The target is a DUF3833 family protein from Candidatus Odyssella sp., possibly a single domain of it. The site is a patch of strands and loops where aromatic and small side chains lie among charged ones, and the binder is a 125-residue nanobody. Every structure and outcome here comes from prediction, and no binding has been measured.

Target sequence: MDAISADCARLPAKALGAFAFEEFFLGSIGGSGFVEDRRGRVRRAFTVEMQGYWSGPDFVLDEVFRFRDGEIQRRSWRVTCAGGGRYWAAADDIVGFAEGTAGPGSIRWRYRLLVPVGRRKIAISFDDRMHLMDDGTLLDVSDMRKFGIRVGRLVLALARRP

Starting nanobody: QVQLVESGGGVVQTGDSLMLSCTVSGHISSYSISGWFRQTPRKQREFVAAINVGTGATIYGNSVKGRFTVSRDNAKNMVYLRMNSLKPEDTAVYFCAVKDPDDDSGDGSLSFEYWGQGTQVTVSS

Structure prediction before any mutation:
């Protein structure tokens, strides 16, 4: 039996009244944000540049995070429409795959990210809740958890660049 | 209410191909996600591949992309994993799993709630 990949361009989430991830992220996107510890203290601030584009049936989102402390993190997501306002994504440092669920003006992403700690990698669960604001800004508040306990929070504002 | 039975495991040589099958019993939503995971004794369970029942969308783990193909026969309620170019590193117990799309409680690949008993695949040098 053939596995026919879902095609975002043929049946976009927008036609179902949901946020269209591939429409917002197509092209150049920029933003800034910070990571808080569990006590609400800002530990890391950063800027991010993203470039989204189609590569065959997959939507690719390349990210460059530039932290105030000088660290640069790069991640390339391969995103697939799973239909019905749902998306799947994979990247080199993600455990398994990420699942995105779009709603009106919003999308929620759930995944585990492998975070280097010394010579080990530790999986941290992210629950990203993104909301499109009236001015076109996409605001993201992400809960970061380990063993079910919130260990931090990420706040990120993204805007499309002309 | 949903039951999963894997078959097709065995002992093969490096470079061989093998196809695993998973028989899915019970009724599953047209948007259910079916997937394959694998486990070795010393590692956490590793995601292999998944397919959306209704749309045919697929996603693969980095270690198997380009070598493995997941597919589904909805008329027979079966999910398949074709494994090509097998390596000793692919030796594991392979599990079939199903995720109900109405259950949003997990971390993507960790939200699968129905699991088979597993089938052993051993790849000799």
């Amino acid at each position: 039996m053939d596995a026919i990949s879902a095609d975002c361009a043929r049946l976009p989430a927008k036609a179902l009244g949901a946020f269209a991830f591939e429409e917002f992220f197509l092209g150049s996107i920029g933003g800034s944000g910070f990571v808080e510890d569990r006590r609400g203290r800002v530990r890391r601030a950063f800027t991010v540049e993203m470039q989204g584009y189609w590569s065959g049936p997959d939507f690719v989102l390349d990210e460059v995070f530039r932290f105030r402390d000088g660290e640069i993190q790069r991640r390339s997501w391969r995103v697939t429409c799973a239909g019905g306002g749902r998306y799947w994504a994979a990247a080199d440092d993600i455990v398994g795959f990420a699942e995105g669920t779009a709603g009106p003006g919003s999308i929620r992403w759930r995944y585990r990210l492998l975070v280097p700690v010394g010579r080990r990698k530790i999986a941290i669960s992210f629950d990203d809740r993104m909301h499109l604001m009236d001015d076109g800004t996409l605001l993201d508040v992400s809960d970061m958890r380990k063993f079910g306990i919130r260990v931090g929070r990420l706040v990120l504002a993204l805007a499309r660049r002309p | 209410q949903v039951q999963l039975v894997e078959s097709g495991g065995g002992v093969v040589q490096t470079g061989d191909s093998l196809m695993l099958s998973c028989t899915v019993s019970g009724h599953i939503s047209s948007y259910s996600i079916s997937g394959w995971f694998r486990q070795t004794p010393r590692k956490q369970r590793e995601f292999v591949a998944a397919i959306n029942v209704g749309t045919g969308a697929t996603i693969y783990g980095n270690s198997v992309k380009g070598r493995f193909t997941v597919s589904r026969d909805n008329a027979k309620n079966m999910v398949y994993l074709r494994m090509n170019s097998l390596k000793p590193e692919d030796t594991a117990v392979y599990f079939c799993a199903v995720k109900d799309p109405d259950d949003d409680s997990g971390d993507g690949s960790l939200s699968f709630e129905y699991w088979g008993q597993g089938t052993q695949v051993t790849v000799s040098s």

Numbering runs sequentially along each chain, without an antibody scheme. At the start, the nanobody's I33, N52 and I59 rest against target W88, and its F47, A50 and I59 against target F97. In CDR3, K99 pairs with target E99 and D104 with target R86. Each round mutates the best design so far and is compared with it.

Problem: Might the N52D, K99R variant be expected to bind the target more poorly?

Solution: No, it should bind better. In CDR2, D52 keeps the asparagine's contact with target W88 and adds a salt bridge to target R86. In CDR3, R99 pairs with target E99 as the lysine did. Backbone hydrogen bonds from P101 and D104 to the target disappear. The new charge pair may outweigh them, though neither mutation can be credited alone. Both are carried forward.

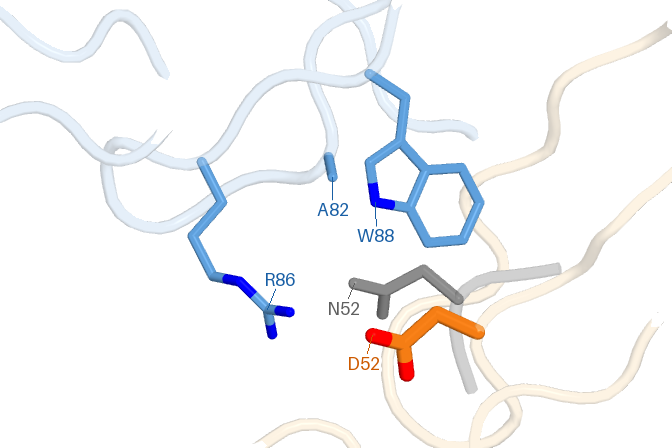
N52D beside target A82, R86 and W88, with the old side chain gray, the new one orange and target residues blue. Dashes in these pictures mark polar contacts in a single prediction; the text counts only contacts that most of the models share.

Problem: Is the I33Y variant predicted to be a stronger binder than the best design so far?

Solution: No, far weaker. I33 in CDR1 leans on target W88, and with tyrosine there the nanobody cannot be placed reliably. The larger ring probably lacks room beside the tryptophan.

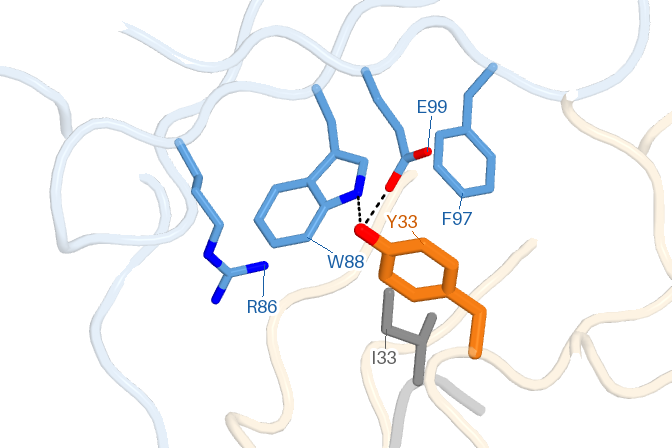
I33Y with target R86, W88, F97 and E99.

Problem: Should R99S and L110F go into affinity maturation?

Solution: No, together they seem to undermine predicted binding severely. In CDR3, R99 pairs with target E99 and L110 touches target G96, but the variant has no dependable binding position. Serine cannot form the salt bridge, a plausible cause, although the bulkier phenylalanine may contribute.

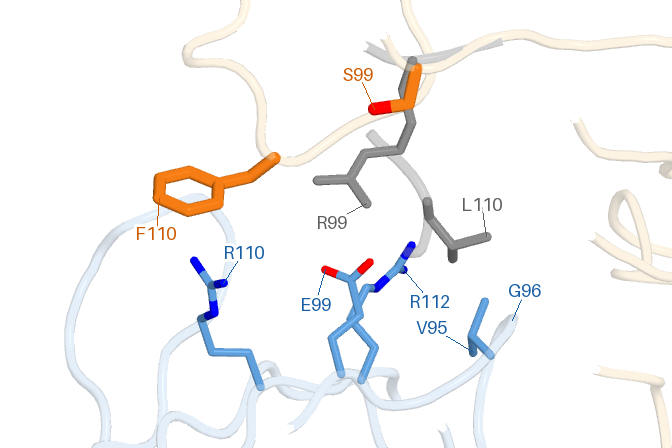
L110F and R99S, overlaid on the earlier design, with target V95, G96, E99, R110 and R112.

Problem: Does P101V damage the modelled interface?

Solution: Yes, binding likely suffers. Neither proline nor valine at this CDR3 position keeps a consistent contact with the target, so the contacts do not explain the drop.

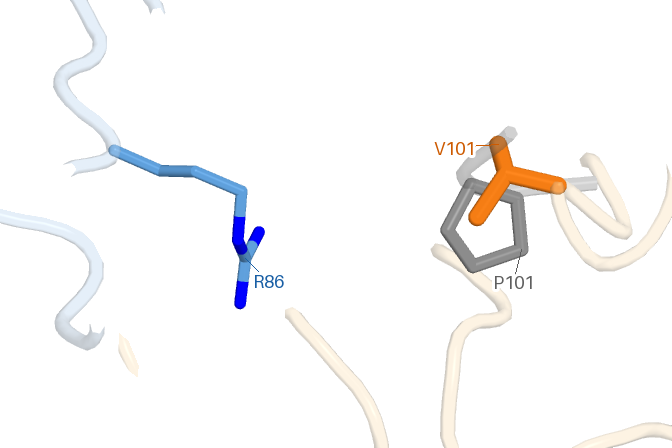
P101V with target R86.

Problem: Determine whether predicted binding rises after G56D and L110Y.

Solution: No, it falls. Position 56 in CDR2 stays clear of the target as either residue. At 110, tyrosine exchanges leucine's contact with target G96 for contacts with target V95 and R112. The ring may fit less well, or CDR2 may need glycine's flexibility, and this pair cannot separate the two.

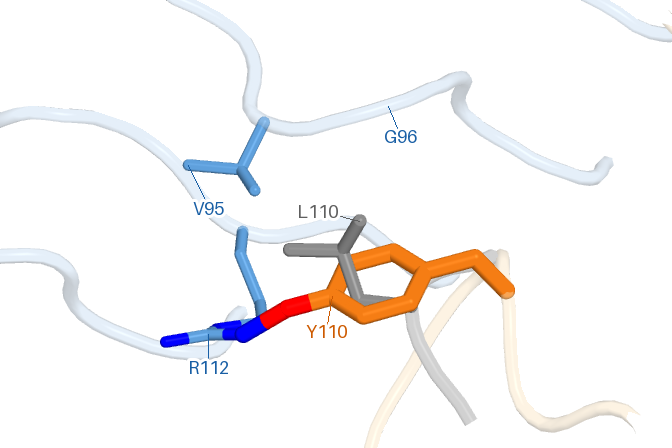
L110Y with target V95, G96 and R112.

Problem: Are D52P and S109G expected to make the nanobody bind better?

Solution: No, much worse. D52 engages target R86 and W88, while S109 in CDR3 has no lasting target contact. The variant yields no trustworthy complex. Proline removes the charge and constrains the CDR2 backbone, which makes it a suspect, but this round cannot assign blame.

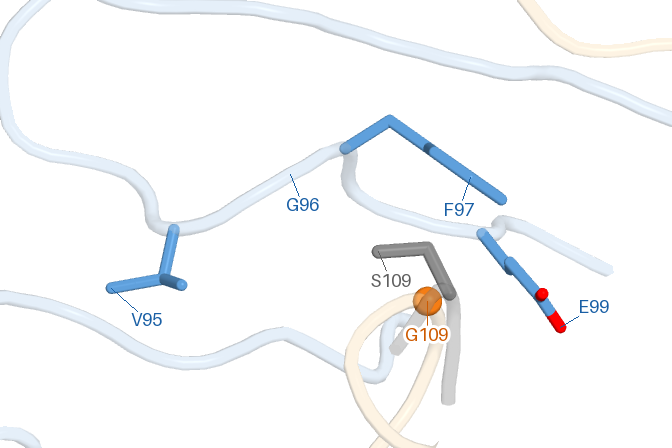
S109G with target V95, G96, F97 and E99.

Problem: Might the R99P variant be expected to bind more poorly?

Solution: Yes, far poorer binding is expected. With proline replacing the arginine that pairs with target E99, no convincing placement emerges. Losing the salt bridge is a likely reason, and proline could also distort the base of CDR3.

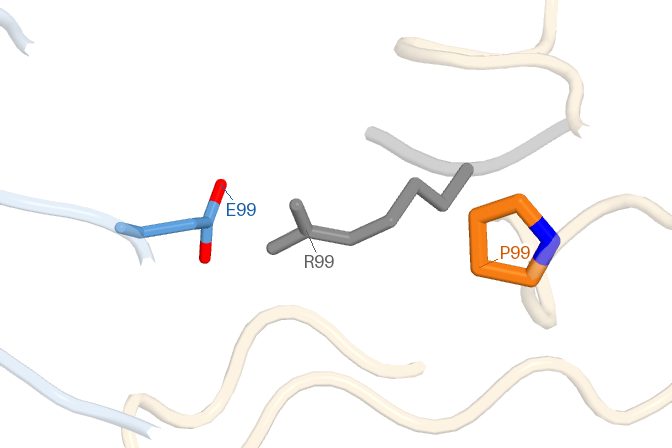
R99P with target E99.

Problem: Is the A57E, D107N variant modelled as a stronger binder than the best design so far?

Solution: No, much weaker. A57 in CDR2 sits against target A82, and D107 in CDR3 grazes target S125. The variant docks differently, with E57 forming a salt bridge to target K146 and touching target F147, and N107 left without a regular partner. The new charge pair evidently does not make up for the original arrangement, though either mutation could drive the move.

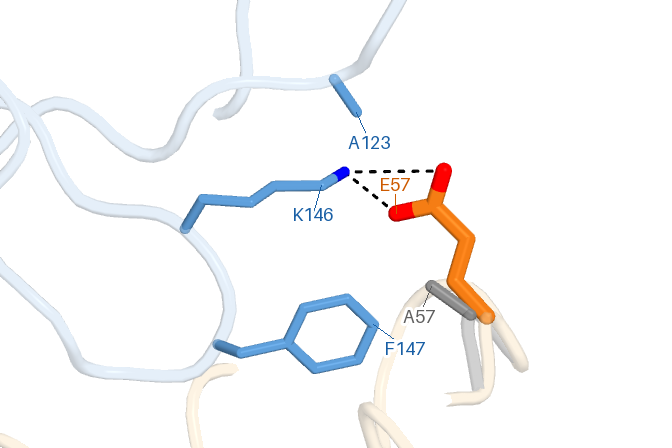
A57E, with the two designs superimposed, beside target A123, K146 and F147.

Problem: Should A57K go into affinity maturation?

Solution: No, it seems to undermine predicted binding badly. With lysine replacing the alanine next to target A82, the docking becomes uncertain. Both charges have now fared poorly at 57, suggesting a snug spot suited to a small, neutral side chain.

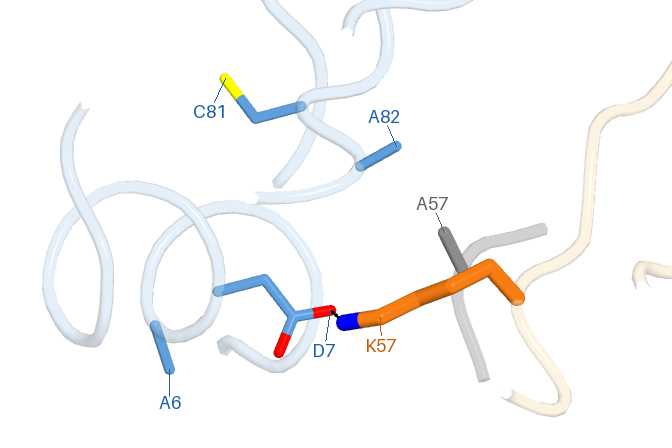
A57K with target A6, D7, C81 and A82.

Problem: Does R99N harm the computed interface?

Solution: Yes, binding likely suffers greatly. Asparagine is too short and lacks the charge to replace arginine opposite target E99, and no reliable complex forms. Serine, proline and asparagine variants all share this result, pointing to a need for a long, positive side chain.

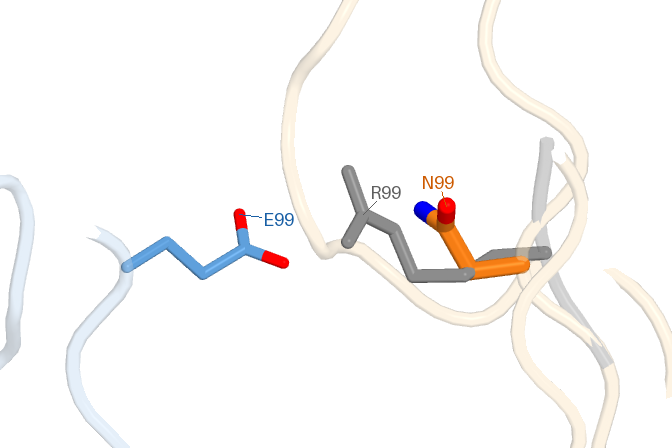
R99N, overlaid on the earlier design, with target E99.

Problem: Determine whether predicted binding rises after S109G alone.

Solution: Yes, it rises. Where serine has no stable contact, G109 makes a backbone-to-backbone hydrogen bond with target F97. Elsewhere, A50 gains contact with target W88, T55 settles against target A82, and D104 recovers its backbone bond to target R110. Having no side chain probably lets CDR3 approach more closely. S109G joins N52D and K99R in the best design so far.

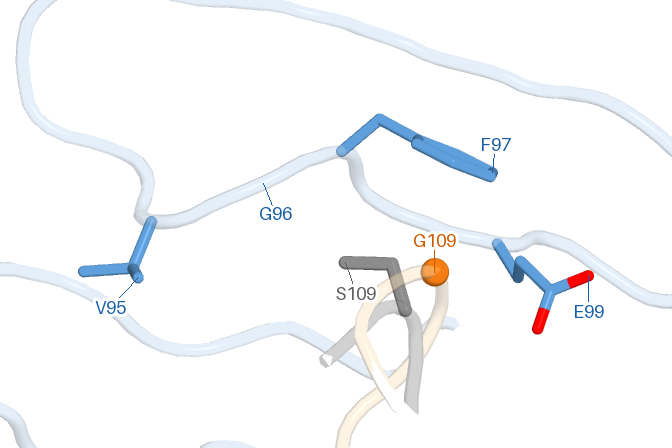
S109G with target V95, G96, F97 and E99.

Problem: Are D52P and G109S expected to improve binding?

Solution: No, it should be far worse. D52 pairs with target R86 and touches W88, and G109 bonds to target F97, but the variant cannot be docked with confidence. Since G109S merely restores the serine of an earlier design that docks, the proline appears responsible, perhaps through lost charge or backbone strain.

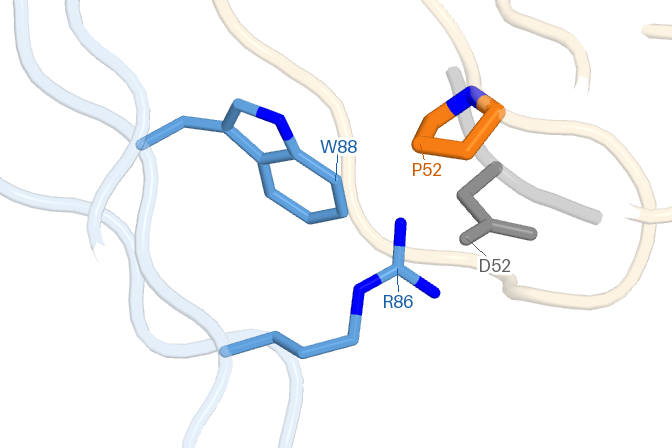
D52P with target R86 and W88.

Problem: Might the G109W variant be expected to bind more poorly?

Solution: Yes, much poorer binding is expected. Tryptophan reaches target V95 but gives up glycine's backbone bond to target F97. Also lost are T55's packing against target A82 and the backbone bonds from Y60 and D104 to target R78 and R110. The bulky ring seems to hold the loop away.

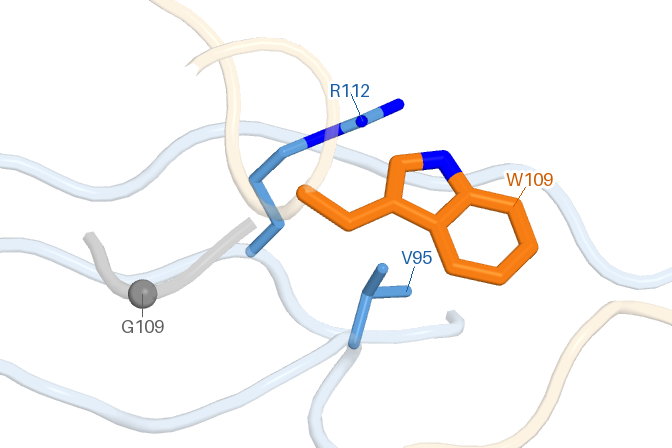
G109W, with the two designs superimposed, beside target V95 and R112.

Problem: Is G109R predicted to give a stronger binder than the best design so far?

Solution: No, a far weaker one. Arginine loses the bond to target F97 and finds no steady partner. The nanobody shifts, shedding contacts of A50, T55 and D104 with target W88, A82 and R110, respectively. Size is again a likely problem, and nearby target arginines may repel the charge.

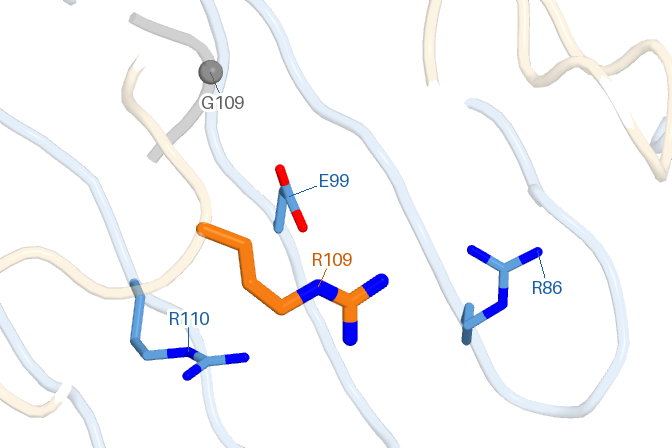
G109R, with the two designs superimposed, beside target R86, E99 and R110.

Problem: Should P101K go into affinity maturation?

Solution: It is optional, as predicted binding seems about the same. Proline only brushes target R86, and lysine has no persistent contact. A50 and T55 lose their packing against target W88 and A82 at no evident cost. Why lysine is tolerated when valine is not remains unexplained. The best design so far keeps its proline.

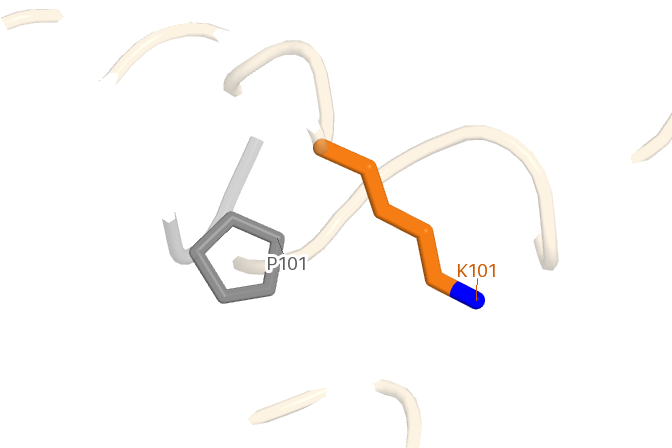
P101K, with the two designs superimposed and no target residue near enough to draw.

Problem: Do D52M and G109I damage the modelled interface?

Solution: Yes, binding likely suffers. M52 touches target A82 and W88 but cannot pair with R86, and I109 meets target R110 instead of bonding to F97. The nanobody shifts, and A50, Y60 and D107 lose contacts with target W88, R78 and R112, respectively. Added nonpolar contact seems a poor trade for the polar links, though each mutation's share is unknown.

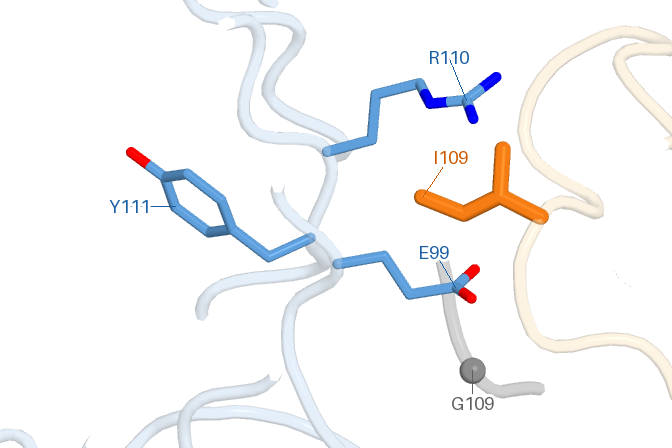
G109I, with the two designs superimposed, beside target E99, R110 and Y111.

The best design overall carries N52D, K99R and S109G. It is predicted to bind far better than the start, with moderate confidence in its interface.

Final nanobody: QVQLVESGGGVVQTGDSLMLSCTVSGHISSYSISGWFRQTPRKQREFVAAIDVGTGATIYGNSVKGRFTVSRDNAKNMVYLRMNSLKPEDTAVYFCAVRDPDDDSGDGGLSFEYWGQGTQVTVSS

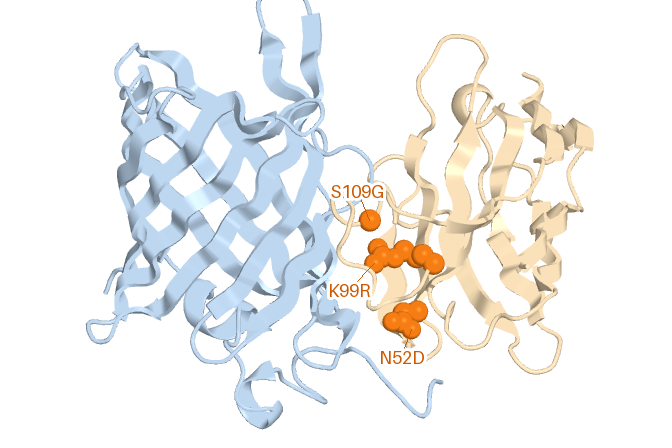
The whole final complex, with the target pale blue, the nanobody pale orange and side chains that differ from the start as orange spheres.

The predictions favor a binder that covers target W88 and F97 with a close-fitting nonpolar surface, here built from I33, F47, A50, A57, I59 and F112, with L110 against the neighboring target V95 and G96. Around it, they favor complementary charges: aspartate at 52 facing target R86 and a long, positive side chain at 99 facing target E99. D107 also pairs with target R112, and framework K65 with target D58, though neither is tested alone. At 109 they favor glycine, whose backbone can bond to target F97.

They disfavor tyrosine at 33, proline at 52, long charged side chains at 57, uncharged replacements at 99, valine at 101 and bulk at 109. Aromatic rings at 110 also fare poorly, but only in company with other mutations.